Student: The target is a helix-turn-helix protein. Its sequence: MLRCVFIKLREVHIDTDSMLRYDYKEFSAALGKRVKLMRKERGLTLRALVVQHGFHLTQIQRIEKGDGVSVPTLLRIAEVFQIPVEKLIAGLGLVEGGGSRSKSSKK

The starting nanobody: EVQLVESGGGLVQPGRSLTLSCAASGSIDDFYPMGWYRQAPGKQRELVAAILYRRKTYADSVKGRFTISRDNAKNSIYLQMNSLRPEDTALYYCAREVLVFSDEYYWGQGTQVTVSS

A model of the two together, with the target as the first chain:
């Protein structure tokens, strides 16, 4: 069936000198800030997310604090804002300039 | 209300460089999509470059020649335009989304770029 496709995907190599890098802590922190900003500027309360969209309050609070999110929950958030999920995560977690941990988010 | 003021346009010869600046009257958060658009006489306004947090996108016609950047301390975005061509002649506008991902925009008044010998 898809042995060649699977082998190609499994054998993809990225040159470490030009590697695309992501940092999950950076992703999670930025997502939390973005979700909070989008929610507040639209006048949505945390309670509205619980009542109208079925979230648990602590779940939303942890997301906005930057503690991370599951993929199912990420999709639900995109539905709340009625945007494609790729837009919701655009630009997040990407490491700039190679040596990511040294600079951007800690200062 | 956010006001956007473009500057840095001018008349330059082909092959030269210009840097456009866009200063916002209020704080710009990294999460507001911002960008540069241009409109040549008789043509529709087109996206030139956009910045969203750490993601940058460019029109195919300017890739490799133009670079967008953001300086939050100055509430500004920039467009570095290298290897300018006559077809880059246009009125260049800065834009910021009104709400994050609302697809509605605040616009500046524009700065003219003219590339001519």
């Amino acid at each position: 069936m898809l042995r060649c496709v699977f082998i190609k995907l499994r054998e993809v190599h990225i040159d470490t000198d030009s590697m695309l890098r992501y940092d999950y802590k950076e992703f999670s922190a930025a997502l939390g800030k973005r979700v909070k900003l989008m929610r507040k500027e639209r006048g949505l309360t945390l309670r509205a997310l619980v009542v109208q969209h079925g979230f648990h309050l602590t779940q939303i609070q942890r997301i906005e604090k930057g503690d991370g999110v599951s993929v199912p929950t990420l999709l639900r958030i995109a539905e709340v804002f009625q945007i494609p999920v790729e837009k919701l995560i655009a630009g997040l977690g990407l490491v700039e300039g190679g040596g990511s941990r040294s600079k951007s988010s800690k200062k | 209300e956010v006001q956007l003021v473009e500057s840095g346009g001018g008349l330059v010869q082909p092959g030269r460089s210009l840097t456009l600046s866009c200063a916002a009257s209020g704080s710009i958060d990294d999460f507001y999509p911002m960008g540069w658009y241009r409109q040549a006489p008789g043509k529709q306004r087109e996206l030139v470059a956009a910045i969203l947090y750490r993601r940058k996108t460019y029109a195919d016609s300017v890739k490799g020649r133009f670079t967008i950047s953001r300086d939050n301390a100055k509430n500004s975005i920039y467009l570095q335009m290298n290897s300018l061509r006559p077809e880059d002649t246009a009125l260049y506008y800065c834009a910021r989304e009104v709400l994050v991902f609302s697809d509605e925009y605040y616009w500046g008044q524009g700065t003219q770029v003219t590339v001519s010998s």

Where do they meet?

Tutor: On a helical face and an adjoining loop, where hydrophobic target residues such as L37, M38 and L92 lie among charged ones. Numbering runs sequentially along each chain, not by an antibody scheme. All structures and binding outcomes here are computed predictions rather than measurements.

Student: Binder L52 rests on target A90, and binder Y53 on target A30 and L92. What happens with L52→W + Y53→L?

Tutor: Predicted binding gets far weaker, with no reliable placement. Tryptophan may crowd the loop, or the tyrosine ring may be missed.

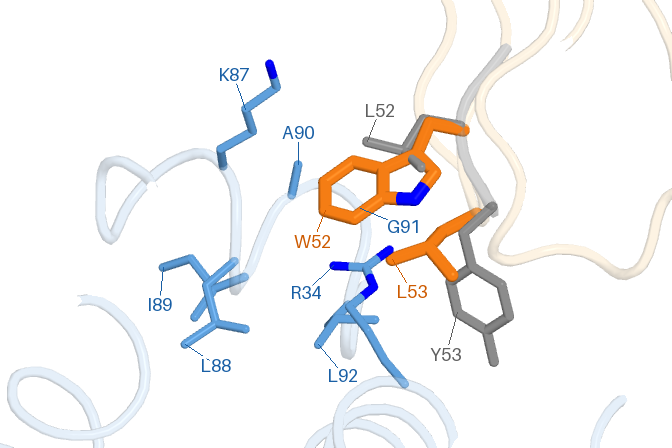
L52→W + Y53→L overlaid on the baseline pose near target A90 and L92, with old side chains gray, new ones orange and target residues blue. Dashes in these pictures mark polar contacts in a single prediction; the text goes by what most predictions agree on, which may be fewer bonds.

Student: Binder Y32 touches target L37 and hydrogen-bonds to E41; binder F101 sits among target R34, M38, I83 and K87. True or false: Y32→R + F101→Y binds about like the baseline?

Tutor: False; it is predicted to bind far worse, without a trustworthy pose. Both mutations add polarity beside hydrophobic surface, which may be costly.

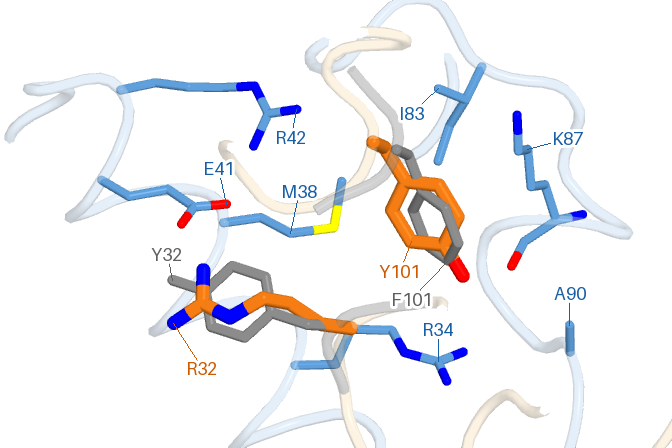
Y32→R + F101→Y overlaid on the baseline pose near target M38, E41 and I83.

Student: Binder R54 forms a salt bridge with target E26, and binder R55 grazes target A90 and G91. Is R54→I + R55→G + F101→R worth synthesizing?

Tutor: No, expect far weaker binding. No clear pose emerges; removing the bridge and putting charge near target I83 could both hurt.

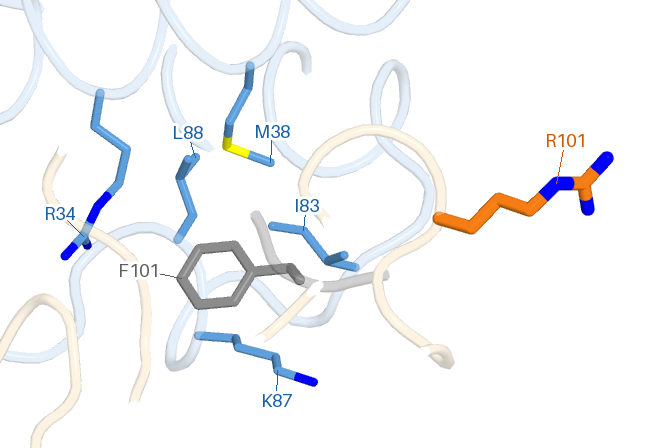
F101→R overlaid on the baseline pose near target R34, I83 and K87.

Student: Binder D29 only brushes target L37. Can I safely order D29→W + Y53→K?

Tutor: No, predicted binding drops sharply. The placement is uncertain, but lysine may poorly replace the ring against target A30 and L92.

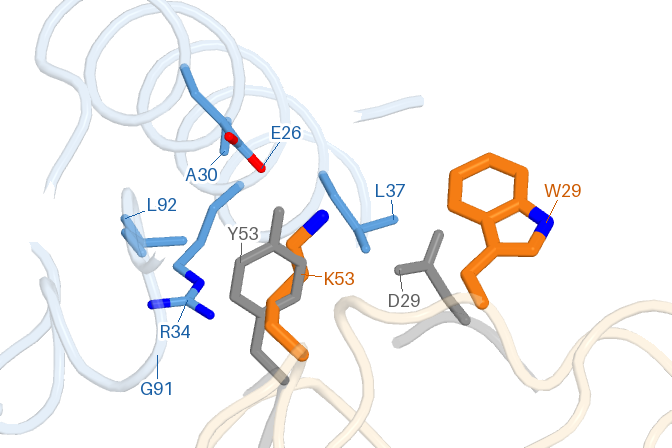
D29→W + Y53→K with target A30, L37 and L92.

Student: Binder P33 has no stable contact; binder V100 touches target L37, M38 and E41, with backbone hydrogen bonds to E41 and R42. Is P33→E + Y53→F + V100→I tighter or looser?

Tutor: Looser, as modelled. Binder I100 keeps those bonds but loses target L37, and binder F53 trades target L92 for G91. The pose shifts and binder D103 loses its salt bridge to target K87, which may contribute.

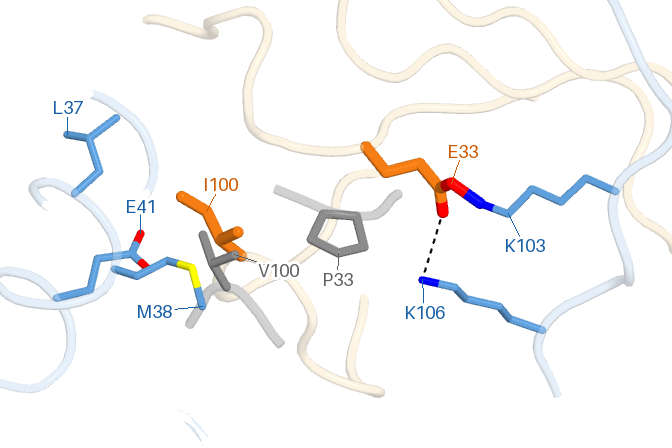
P33→E + V100→I with target L37, M38 and E41.

Student: Binder L99 lies against target E41. What happens with L52→N + L99→Y?

Tutor: Predicted binding is roughly unchanged, so the start remains the baseline. Binder N52 swaps contact with target A90 for a hydrogen bond to R34, perhaps an even trade. Binder Y99 still meets target E41.

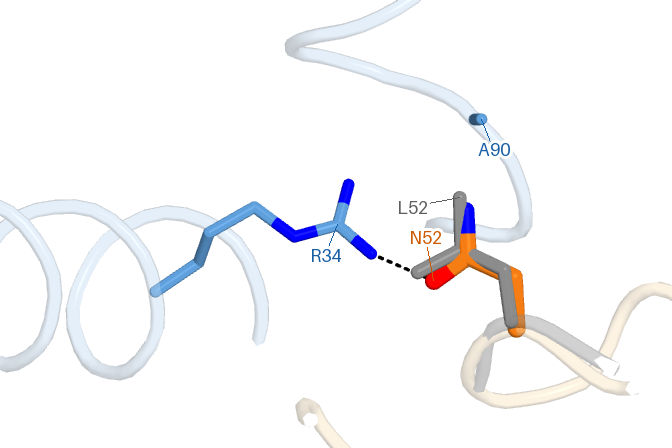
L52→N with target R34 and A90.

Student: Binder F31 covers target A30, K33 and R34, while binder S102 skims target R42. True or false: F31→W + L99→K + S102→Q matches the baseline?

Tutor: False; it is predicted to bind better and becomes the baseline. In a shifted pose, binder W31 also reaches target L37, Q102 settles against target R42, and R55 against target A90. Binder K99 stays beside target E41. Broader packing and complementary charge may both help, though no mutation is isolated here.

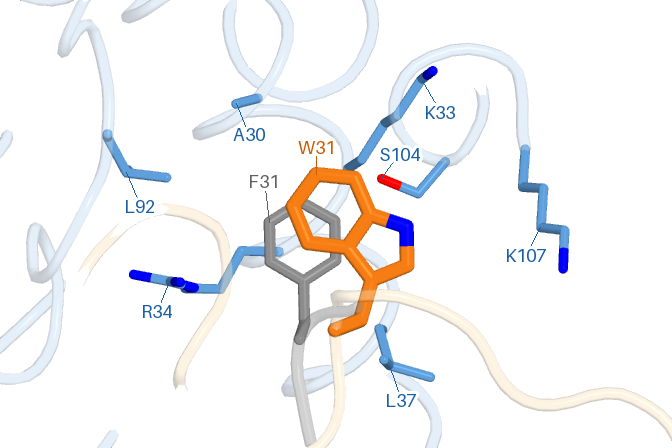
F31→W with target A30, K33, R34 and L37.

Student: Binder D30 has no lasting contact, R55 meets target A90, and V100 meets target L37 and M38. Is D30→G + R55→L + V100→Y worth making?

Tutor: No, computed binding is far worse and the pose is unresolved. Tyrosine may be too bulky against that helix.

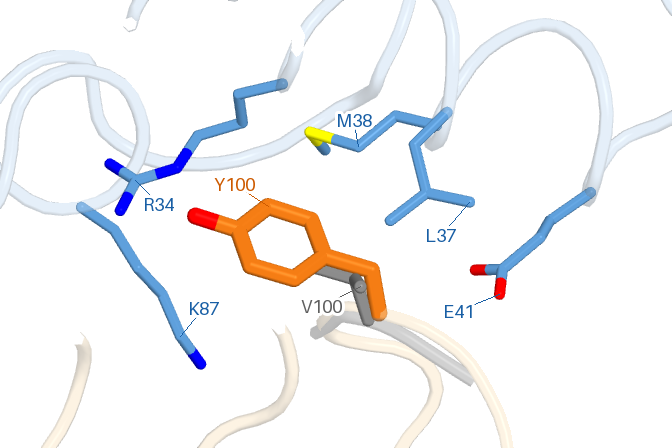
V100→Y overlaid on the baseline pose near target L37, M38 and E41.

Student: Binder V98 hardly reaches target E41. Can I order L52→N + V98→N + V100→W without losing binding?

Tutor: No, expect a large loss, with no dependable pose. Since L52→N is tolerated in an earlier round, suspicion falls on binder N98 or another big ring at 100.

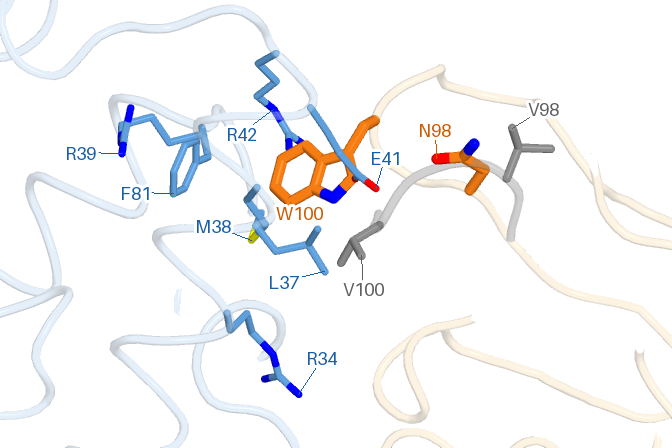
V98→N + V100→W overlaid on the baseline pose near target L37, M38 and E41.

Student: Is W31→V + R55→F + F101→Y tighter or looser? It changes both rings touching target R34, and the contact with target A90.

Tutor: Far looser in the prediction, and not reliably placed. Valine probably covers less helix, and the added hydroxyl may not suit the patch around target I83.

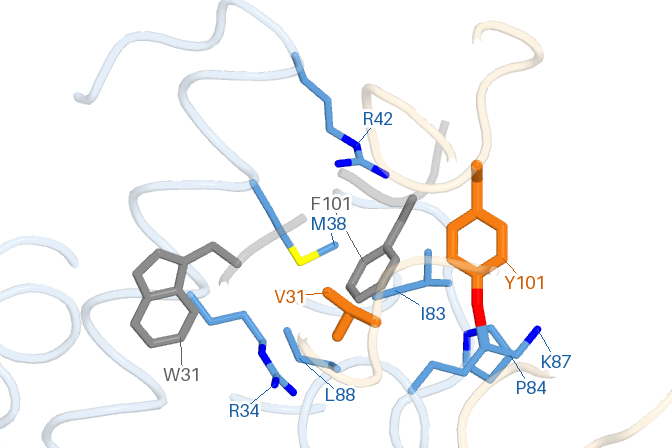
W31→V + F101→Y with target R34, M38 and I83.

Student: Binder I28 makes no consistent contact, L52 touches target A90, and K99 target E41. What happens with I28→V + L52→F + K99→Y?

Tutor: Modelled binding gets much weaker, leaving no convincing pose. As with tryptophan, a ring at binder position 52 may not fit.

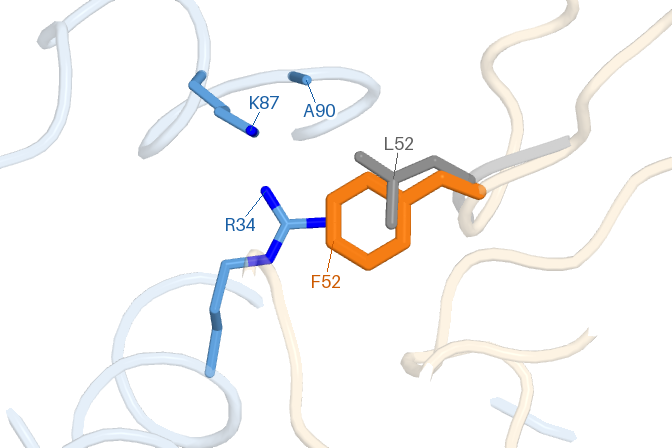
L52→F overlaid on the baseline pose near target R34, K87 and A90.

Student: L52→Q + K99→G + V100→I alters contacts with target A90, E41, L37 and M38. True or false: binding stays about equal?

Tutor: False; it is predicted to be far worse. There are no reliable contacts to explain why, though glycine might make CDR3 too flexible.

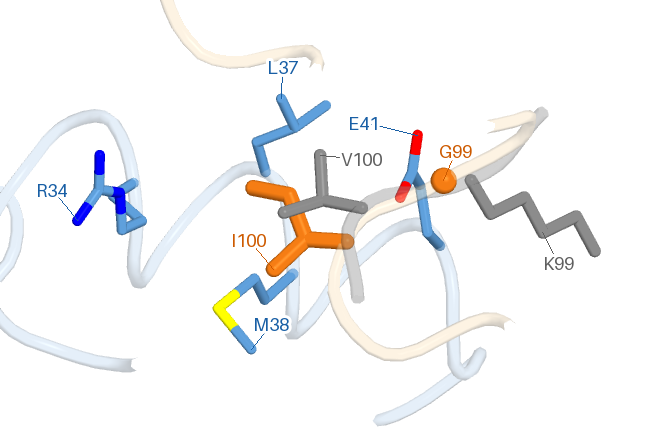
K99→G + V100→I overlaid on the baseline pose near target L37, M38 and E41.

Student: Is R55→K + F101→E + Q102→E worth synthesizing? The old residues meet target A90, the I83 patch and R42, respectively.

Tutor: No, expect far worse binding, with the placement unclear. Despite positive charges nearby, glutamate probably cannot replace phenylalanine's hydrophobic packing.

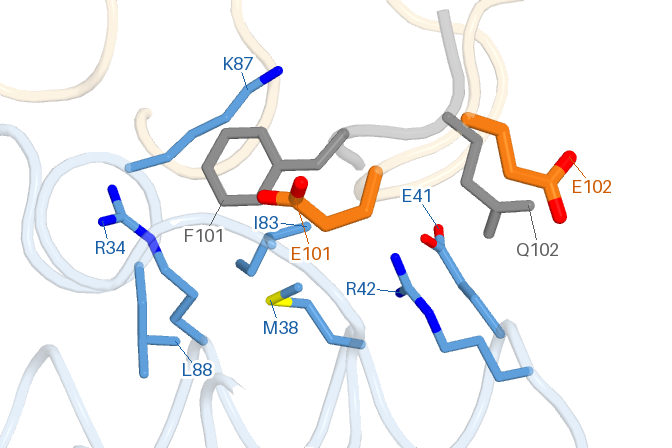
F101→E + Q102→E with target M38, R42, I83 and K87.

Student: Binder W31 spans target A30, K33, R34 and L37; binder R54 pairs with target E26 and hydrogen-bonds to the L94 backbone. Can I safely order W31→F + R54→K?

Tutor: No, predicted binding drops. The pose shifts, binder F31 misses target L37, and binder K54 keeps the salt bridge but not the backbone bond. Either loss could matter.

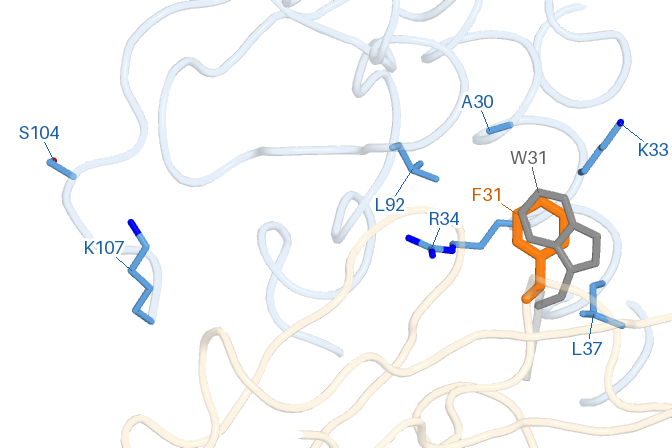
W31→F with target A30, K33, R34 and L37.

Student: Binder P33 still lacks a steady partner, and V100 rests on target L37 and M38. Is P33→R + V100→M tighter or looser?

Tutor: Tighter, by prediction, and this becomes the baseline. Binder M100 keeps those contacts and the backbone bond to target E41, while binder R33 finds no stable partner. The pose shifts and binder Y32, L52 and Q102 lose some packing, so the contacts don't explain the gain. Flexible methionine may simply fit the helix better.

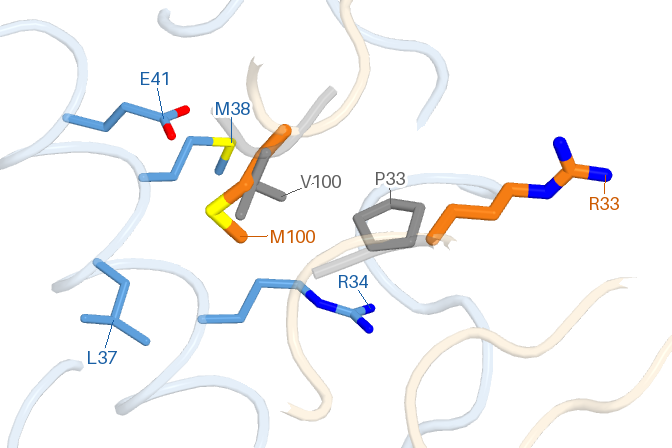
P33→R + V100→M with target L37, M38 and E41.

Student: Binder L52 now only grazes the target. Binder Y53 hydrogen-bonds to target E26 and touches A30, G91 and L92; binder R54 holds target E26 and L94. What happens with L52→I + Y53→V + R54→A?

Tutor: Predicted binding gets far weaker. In a shifted pose, binder I52 stays marginal, V53 retains only target G91, and A54 only target L94. Losing the hold on target E26 is a plausible cause.

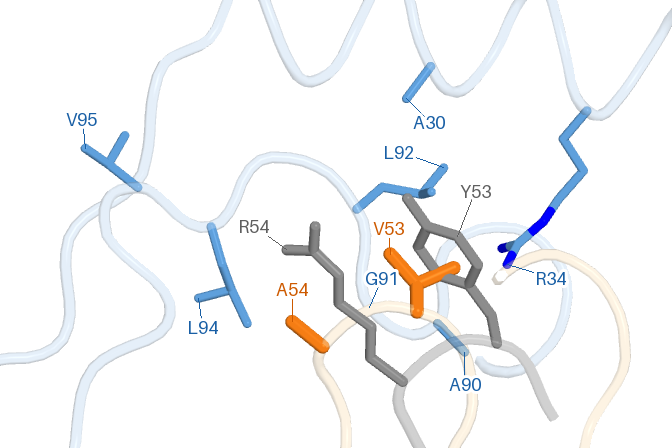
Y53→V + R54→A with target G91, L92 and L94.

Student: Binder F101 still occupies the target's I83 patch, while Q102 just brushes target R42. True or false: Y53→W + F101→R + Q102→S matches the baseline?

Tutor: False; computed binding is far worse, with no credible pose. Arginine may be repelled by target R34 and K87, and tryptophan may crowd the loop.

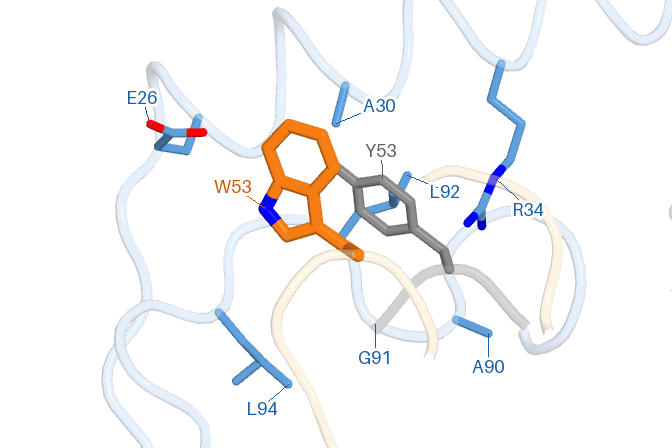
Y53→W with target E26, A30 and L92.

Student: Binder D30 still has no regular contact, Y53 bonds to target E26, and R55 leans on target A90. Is D30→L + Y53→F + R55→P worth making?

Tutor: No, expect much weaker binding. The pose is uncertain, but phenylalanine lacks the hydrogen-bonding hydroxyl, and proline may distort CDR2.

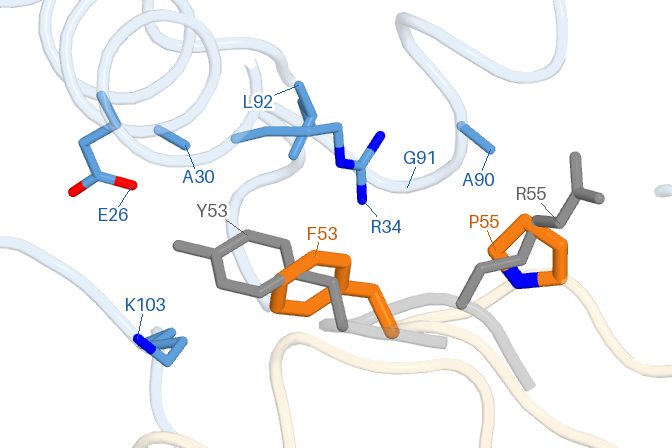
Y53→F + R55→P with target E26, A90 and L92.

Student: Which design comes out best overall?

Tutor: The one carrying F31→W + P33→R + L99→K + V100→M + S102→Q. It is predicted to bind far better than the start, with moderate confidence in its interface.

Its sequence: EVQLVESGGGLVQPGRSLTLSCAASGSIDDWYRMGWYRQAPGKQRELVAAILYRRKTYADSVKGRFTISRDNAKNSIYLQMNSLRPEDTALYYCAREVKMFQDEYYWGQGTQVTVSS

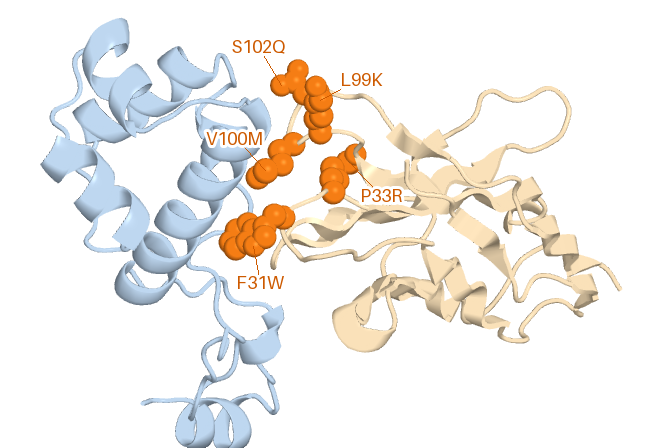
The whole final complex, with the target pale blue, the binder pale orange and side chains that differ from the start as orange spheres.

Student: So what does this target want from a binder?

Tutor: The predictions favor hydrophobic coverage of its helices: a broad ring at binder 31 reaching target L37, a flexible nonpolar chain at binder 100 over target L37 and M38, and phenylalanine at binder 101 against target M38 and I83. Around these they favor polar anchors: binder Y53 and R54 at target E26, binder Y32 and K99 at target E41, and binder D103 at target K87.

They disfavor designs with aromatic rings at binder 52 or 100, charge or a hydroxyl at 101, or replacements for Y53 and R54. Because every round combines mutations, each of these preferences is an inference.